# A helical minibinder against a probable thymidylate kinase

The target is a probable thymidylate kinase from unclassified Candidatus Micrarchaeota, possibly one domain of the protein: MPLVVFEGIDGCGKKTQILKLTRLLNSHNFSFSLYKYPARKTPLLHSHLSGKISLDSRTLFFLFSLDILAEQENIRADLAKGKTVILDRYILSTIAYSSSNPSFADAKKIALSLNFIPPDKIFLLDVPPAISQKRKALQKKLDTYEANLPLLSATRKNYLSLCKERFLCKNWVRIDAGRKKEEVFKEIAKHFK

The starting design is a 63-residue minibinder: MDERLKKILEEAKKEMKKEGIDTKELEEAVESGASLSKILRILYGKLYQISKIAKKLADYFVS

This is the structural model for those sequences.
Amino acid sequence: MPLVVFEGIDGCGKKTQILKLTRLLNSHNFSFSLYKYPARKTPLLHSHLSGKISLDSRTLFFLFSLDILAEQENIRADLAKGKTVILDRYILSTIAYSSSNPSFADAKKIALSLNFIPPDKIFLLDVPPAISQKRKALQKKLDTYEANLPLLSATRKNYLSLCKERFLCKNWVRIDAGRKKEEVFKEIAKHFK
Amino acid sequence: MDERLKKILEEAKKEMKKEGIDTKELEEAVESGASLSKILRILYGKLYQISKIAKKLADYFVS
Repeated sequence: MPLVVFEGIDGCGKKTQILKLTRLLNSHNFSFSLYKYPARKTPLLHSHLSGKISLDSRTLFFLFSLDILAEQENIRADLAKGKTVILDRYILSTIAYSSSNPSFADAKKIALSLNFIPPDKIFLLDVPPAISQKRKALQKKLDTYEANLPLLSATRKNYLSLCKERFLCKNWVRIDAGRKKEEVFKEIAKHFK
Repeated sequence: MDERLKKILEEAKKEMKKEGIDTKELEEAVESGASLSKILRILYGKLYQISKIAKKLADYFVS
């Protein structure tokens, strides 16, 4: 199972699960590569994310897409070497966070036209936005305000839609990530034998 | 490649030359009929310096 993607709204626990997976792969001497998006390699995107400039949503969609597109050759090379490639977010995040400009429907069409490498498996770490906010508040991280709930709810809805239609991948695995992290990892680990 | 995209890429070449950015790889890719994905990868790191072109490509890309 060479290309594996982890997706979910902010606060869903992706970092913890990916760390546990890499430890499991190391313990069995499996070769892997890890990519994380956004990678911040586009200068305009880097400037926006650091707060130096403000970019409109269409430009951001384009730059997030390029951030991923720029690494397709590296991913393809790693896969050709027989490595497991793990992506912490992929084009599915860029699509899921799109609601109005571009619309979710248009974002899907555009992403398909760019011929991203189809994943072999996508783990959707599904968590209600309220639980995501509680986890962020307990970690004393940025932005505990309610202003992000509508975005998180819309994004979660879009992820569930992508999962149901098997967008870009036949093997979506939706996992209830509101459970304890050890229980969530047991579900993930079942897919690696 | 459609005429709208051709015009945007010609403008991109002009802006690259104004900024002193080498255009050879882009020109070769366009001449060889490279995919949109490959052309965008060539422009990827250069768009900071040609921000007007980034906006035009974004409008084309998401329209």

The site is mostly helical. Target Phe62, Leu66 and Leu69 form a hydrophobic strip, with Phe61, Ile110 and Leu114 alongside. Around it lie a stretch from Lys41 to Leu44, the basic Arg58, and the acidic Asp67, Glu71 and Glu73. The binder meets this surface with its third and fourth helices.

All structures and outcomes here are computed, not measured, and each effect comes from comparing predicted interfaces. Every mutant is built on, and judged against, the best design so far, called the working design. Swaps always refer to the binder.

1. L40M changes a helix 3 leucine that lies against target Phe62, Leu66 and Leu69. Predicted affinity is lower, and the starting design stays. The mutant cannot be placed reliably on the target, so its contacts are unknown. Methionine is more flexible than leucine and may, on its own, anchor this strip less firmly.

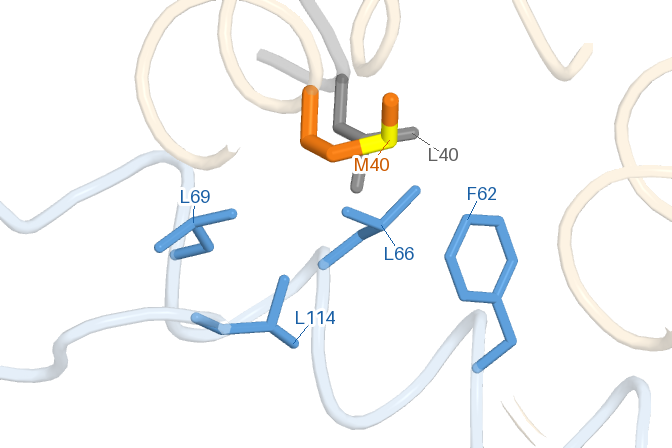
L40M beside target Phe62, Leu66, Leu69 and Leu114, with the old side chain gray, the new one orange and target residues blue, as in all close-ups. Here and below, any dashes link polar atoms that lie close in one sampled model; the text counts only contacts that most of the models share.

2. A58H replaces a helix 4 alanine that rests on target Thr59 and Phe62. The mutant is predicted to bind worse and is dropped. No dependable binding mode emerges. Where a methyl group already reaches the target, there is probably little room for an imidazole ring.

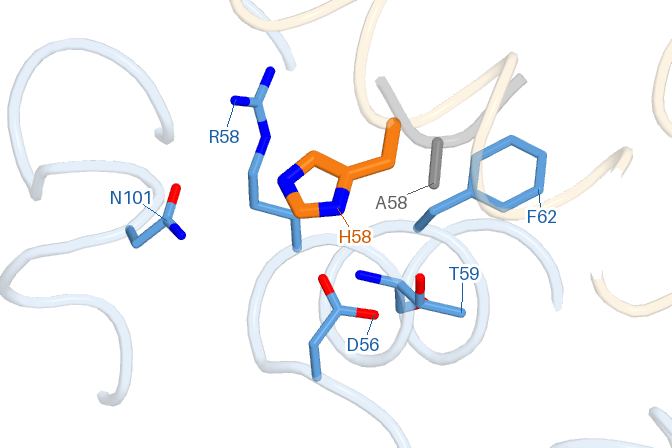
A58H laid onto the earlier design's pose, near target Arg58, Thr59 and Phe62.

3. L40M/A54V combines the swap at Leu40, on the hydrophobic strip, with one at helix 4 Ala54, which only grazes target Leu44 and Phe62. Computed binding goes up, and this becomes the working design. Val54 now sits firmly against both residues, while Met40 keeps target Phe62 and Leu66 but not Leu69. Binder Ser37 loses its contacts with target Leu69 and Leu114, and binder Arg41 its salt bridge to Glu73. Since L40M alone was unfavorable, the gain points to valine, which likely fills space that alanine left empty.

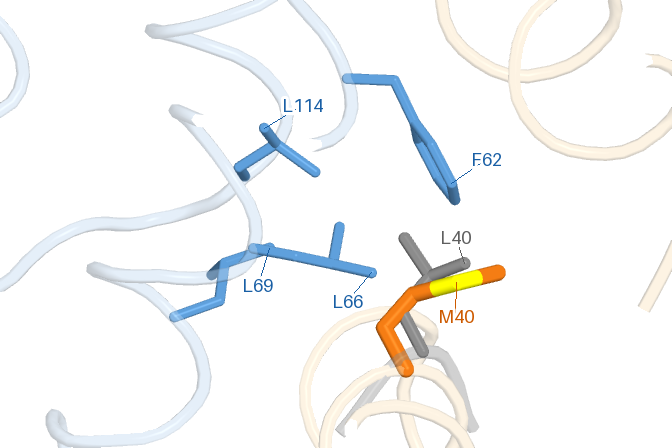
The L40M swap of this pair, with target Phe62, Leu66, Leu69 and Leu114.

4. F61Y/V62M alters the end of helix 4. Binder Phe61 nestles among target Phe61, Phe62, Ser65, Leu66, Ile110 and Leu114, and binder Val62 meets target Arg58, Pro102 and Ile110. Predicted affinity is much lower, so neither swap is kept. The model finds no convincing placement. Burying a hydroxyl in a greasy pocket could be costly, as could fitting in a longer methionine, and the pair does not separate the two.

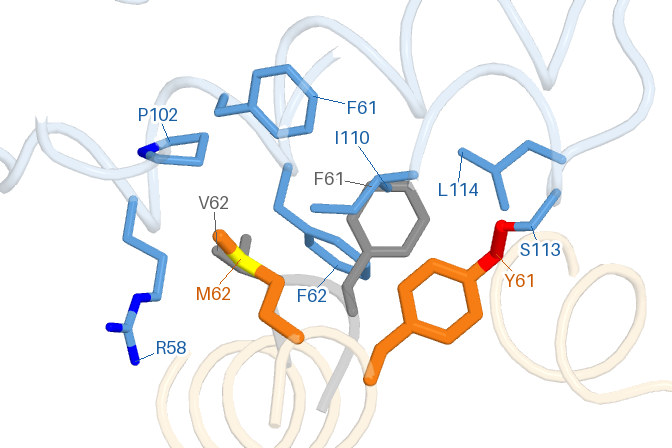
F61Y/V62M with target Arg58, Phe61, Phe62, Pro102, Ile110 and Leu114.

5. Y44Q exchanges a helix 3 tyrosine that, in the working design, touches target Lys41, Leu66 and Ala70. The swap is predicted to boost binding greatly and is carried forward. Gln44 keeps target Lys41 and Leu66, and adds contact and a hydrogen bond with Thr42. Elsewhere, binder Ser37 bonds to the backbone of target Leu69, binder Leu47 reaches Phe62, and binder Lys55 is no longer close to the like-charged Arg58, although binder Tyr48 leaves Pro43. A slim amide seems to suit this partly polar spot better than a bulky ring, letting the helices settle.

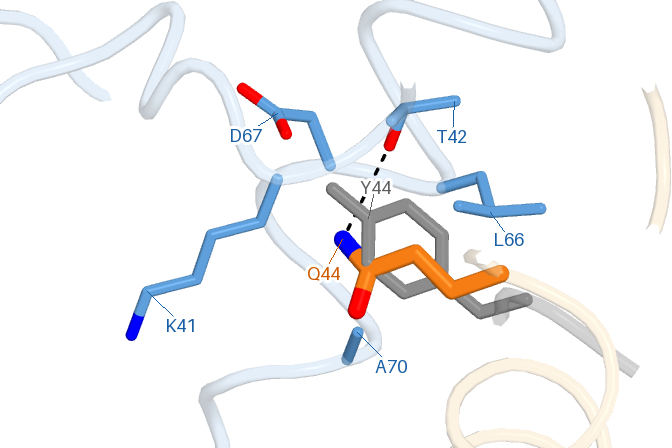
Y44Q among target Lys41, Thr42, Leu66, Asp67 and Ala70.

6. A58E puts an acid in place of the alanine resting on target Phe62. Computed binding goes down sharply, and the alanine stays. The modelled complex is too uncertain to read. As with histidine, size is a plausible cause, here with the added cost of pressing a charge against an aromatic ring.

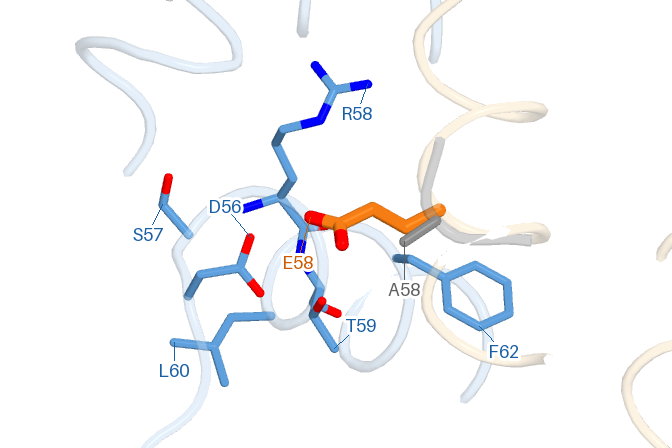
A58E laid onto the earlier design's pose, near target Asp56, Arg58, Thr59 and Phe62.

7. S37L/V54I enlarges binder Ser37, which hydrogen-bonds to the backbone of target Leu69, and binder Val54, which touches target Leu44. This mutant is predicted to bind far worse and is set aside. It has no trustworthy docked position. Leucine cannot make the serine's side-chain hydrogen bond, and isoleucine may overfill the space at 54; either could be responsible.

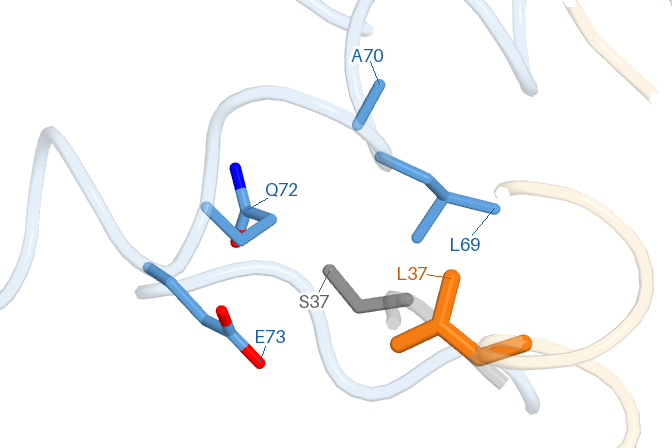
The S37L swap of this pair, with target Leu69, Ala70, Gln72 and Glu73.

8. E19Y changes a helix 1 glutamate that has no lasting contact with the target. Predicted affinity is about the same, and the swap is not adopted. The tyrosine also stays clear of the target, which probably explains the indifference. Binder Leu36 gains a contact with target Leu69, to no evident benefit.

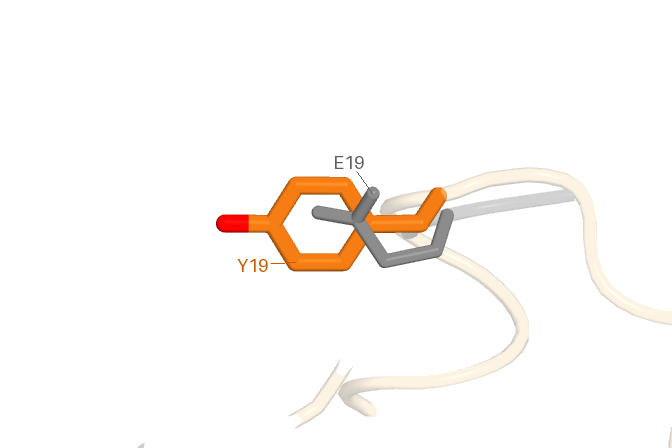
E19Y, with no target residue near enough to be drawn.

9. R41K replaces a helix 3 arginine that lies against target Ala70 and hydrogen-bonds to its backbone. Computed binding is essentially unchanged, so arginine remains. The lysine keeps the contact with Ala70 without the hydrogen bond, suggesting that this bond contributes little.

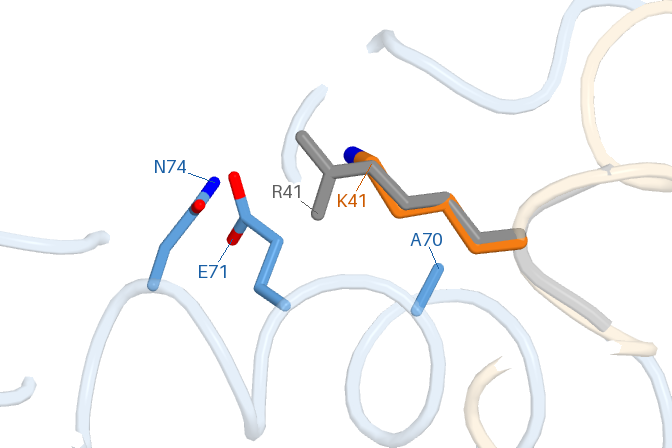
R41K beside target Ala70, Glu71 and Asn74.

10. Y48H/L57A shrinks binder Tyr48, which touches target Leu44, and binder Leu57, which touches target Phe62. Together they are predicted to diminish binding severely, and both are discarded. No reliable complex is obtained. Each swap removes hydrophobic surface from a contact, a likely cost that cannot be apportioned between them.

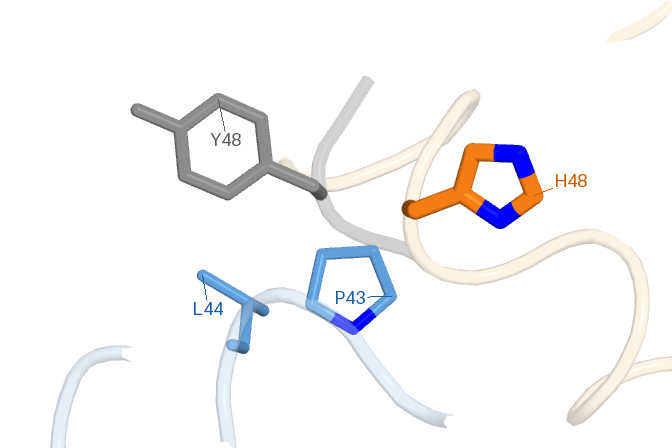
The Y48H swap of this pair, with target Pro43 and Leu44.

11. R41H/A58S changes the arginine bonded to target Ala70 and the alanine on target Phe62. Predicted affinity is far lower, leaving the working design as it was. The binder's placement is again uncertain. Even a small hydroxyl may be unwelcome against Phe62, but the histidine could equally be the cause.

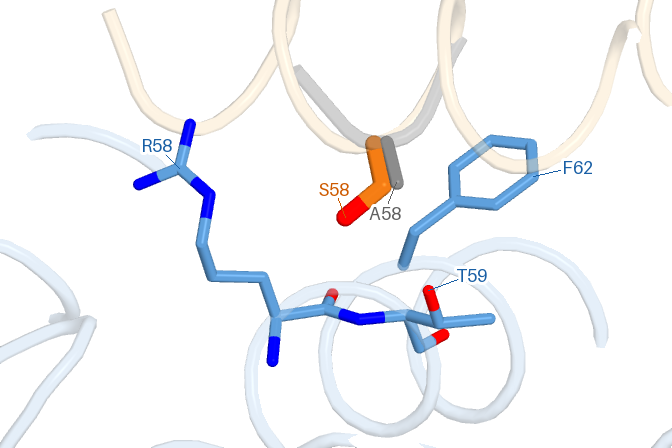
The A58S swap laid onto the earlier design's pose, with target Arg58, Thr59 and Phe62.

12. S51P substitutes a helix 4 serine that makes no persistent target contact in the working design. The mutant is predicted to bind better and becomes the new working design. Pro51 does not engage the target either, but binder Leu36 now reaches target Leu69, and binder Tyr48 regains Pro43. The effect appears indirect. Proline restricts the backbone and is often accommodated near the start of a helix, so it may steady the turn between helices 3 and 4.

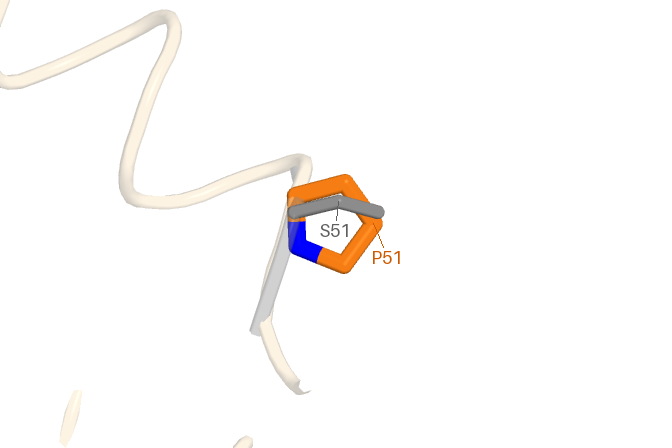
S51P, with no target residue near enough to be drawn.

13. M40R/F61L swaps binder Met40, on target Leu66, and binder Phe61, on target Phe62, Leu69 and Leu114. Computed binding drops steeply, and the pair is rejected. The prediction does not settle on a binding mode. Arginine would bring charge onto the hydrophobic strip and leucine would fill less of the pocket, so both are suspects.

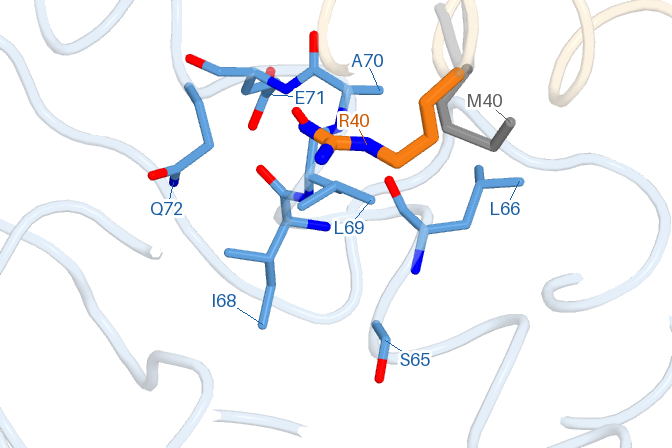
The M40R swap laid onto the earlier design's pose, near target Ser65, Leu66, Leu69 and Ala70.

14. S37K replaces the serine that now hydrogen-bonds to the backbone of target Leu69 and Glu73 and lies against Glu73. Predicted affinity is much lower, so serine is retained. Lys37 touches Leu69 but makes neither bond, and its charge comes near target Arg76. Binder Ser35, Leu36 and Arg41 lose their respective holds on target Glu73, Leu69 and Ala70. Binder Ala58 and Phe61 pick up contacts, but binder Lys55 approaches target Arg58 again. A long cation apparently unseats a helix end that a small hydroxyl holds close.

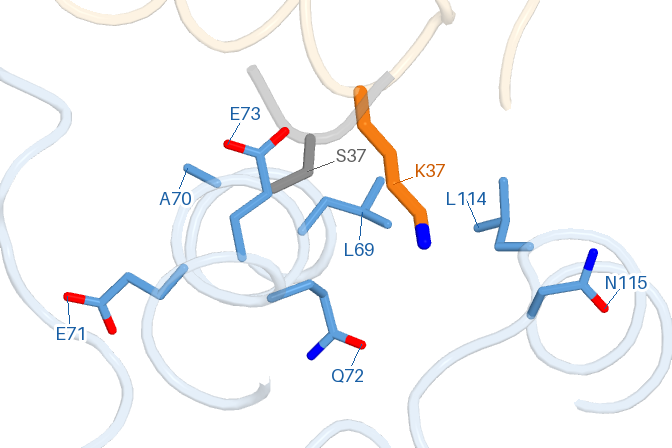
S37K near target Leu69, Ala70, Gln72, Glu73 and Leu114.

15. K38Y/Y48M changes binder Lys38, which just brushes target Glu73, and binder Tyr48, which covers target Pro43 and Leu44. The mutant is predicted to bind about as well and is not taken forward. Tyr38 stays marginal, and Met48 keeps both of the tyrosine's contacts. Binder Ser37 gains contact with target Leu69, while binder Gln44 loses a hydrogen bond that it makes to Asp67 in the working design. Position 48 seems to need hydrophobic bulk more than a ring, though the swaps could offset each other.

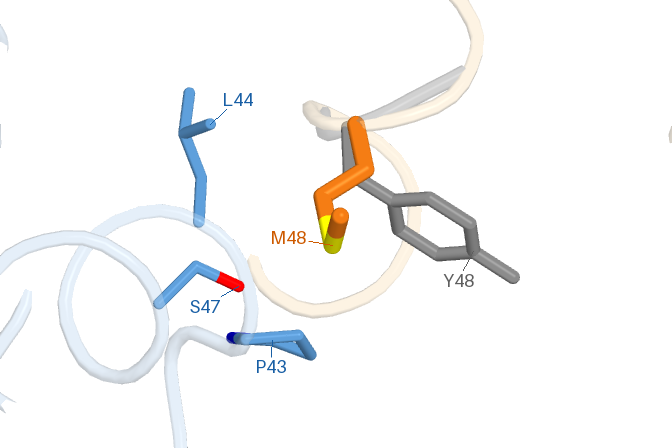
The Y48M swap of this pair, with target Pro43, Leu44 and Ser47.

16. R41Y puts an aromatic ring in place of the arginine, which now simply leans on target Ala70. Computed binding holds level, and the working design is unchanged. Tyrosine makes the same contact, so a positive charge appears dispensable here.

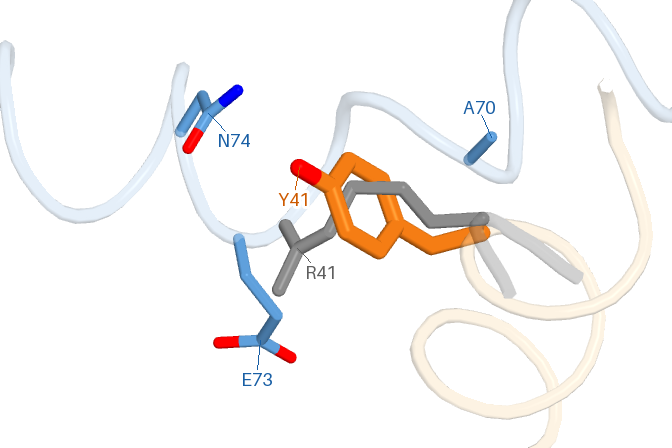
R41Y beside target Ala70, Glu73 and Asn74.

17. R41E reverses the charge of that same arginine on target Ala70. The swap is predicted to diminish binding greatly and is not kept. Glutamate still touches Ala70, so the contacts do not explain the loss. Because lysine and neutral tyrosine are both tolerated, repulsion from the nearby target Glu71 and Glu73 is a reasonable inference.

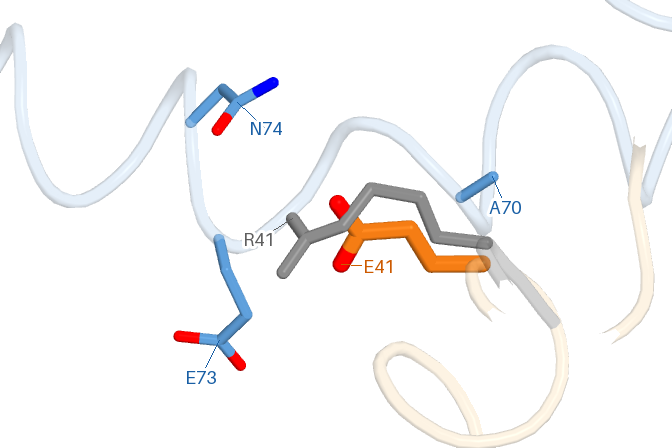
R41E beside target Ala70, Glu73 and Asn74.

18. L57I/F61I changes binder Leu57, on target Phe62, and binder Phe61, on target Phe62, Leu69 and Leu114. This mutant is predicted to bind much worse and is dropped. Ile57 keeps Phe62, and Ile61 keeps Phe62 and Leu114 but no longer reaches Leu69. Hydrogen bonds from binder Ser35 to target Glu73 and from the binder Val62 backbone to target Arg58 also vanish. Shape probably matters as well as hydrophobicity, although neither swap is tested alone.

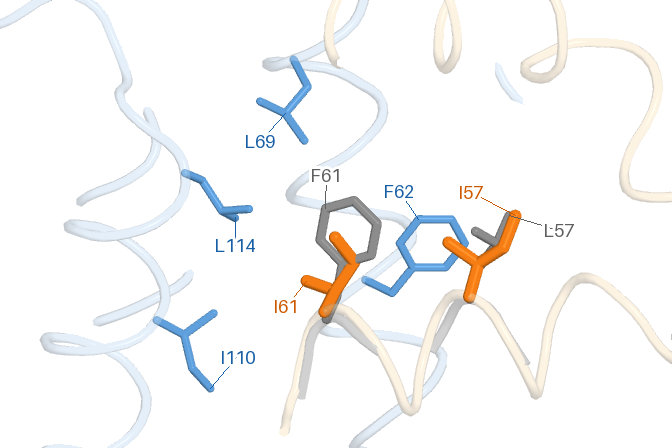
L57I/F61I with target Phe62, Leu69, Ile110 and Leu114.

The best design overall is mutant 12, which carries L40M/Y44Q/S51P/A54V. Its modelled interface is confident, and its predicted affinity is far higher than that of the starting design.

The final sequence is: MDERLKKILEEAKKEMKKEGIDTKELEEAVESGASLSKIMRILQGKLYQIPKIVKKLADYFVS

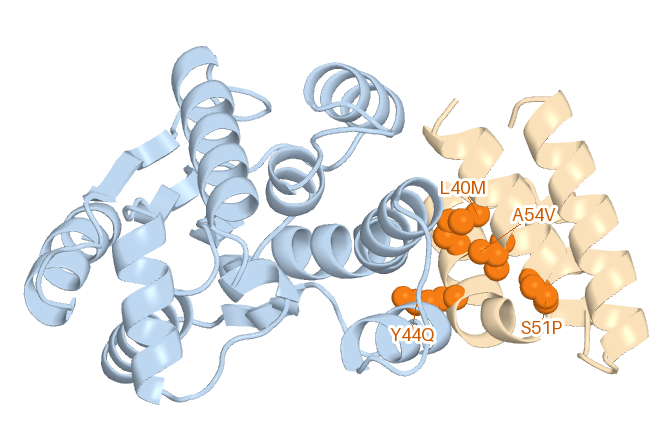
The whole final complex, with the target pale blue, the binder pale orange and the side chains that differ from the start as orange spheres.

The predictions favor a closely fitted hydrophobic center. Binder Leu47, Leu57, Ala58 and Phe61 gather around target Phe62, with the binder's Phe61 also reaching Leu69 and Leu114. Binder Met40 and Leu36 cover target Leu66 and Leu69, and binder Val62 meets Pro102 and Ile110. Position 58 does best with alanine, the smallest residue tried there. Phenylalanine is the safest choice at 61, though its replacements all came with a second swap. Toward target Pro43 and Leu44, the favored residues are valine at 54 and a sizable hydrophobe, tyrosine or possibly methionine, at 48.

At the rim, the predictions favor compact hydrogen-bonding groups: glutamine at 44 for target Thr42 and Asp67, and serine at 37 for the backbone of target Leu69 and Glu73. Binder Ser35 bonds to target Glu73, and binder Asp59 pairs with target Arg58, though neither was varied. Proline at 51 helps without touching the target, and position 41 accepts arginine, lysine or tyrosine. The changes to avoid are an acid at 41, a long basic side chain at 37, larger polar residues at 58 and, less certainly, any swap that adds polarity to the hydrophobic center or takes bulk from it.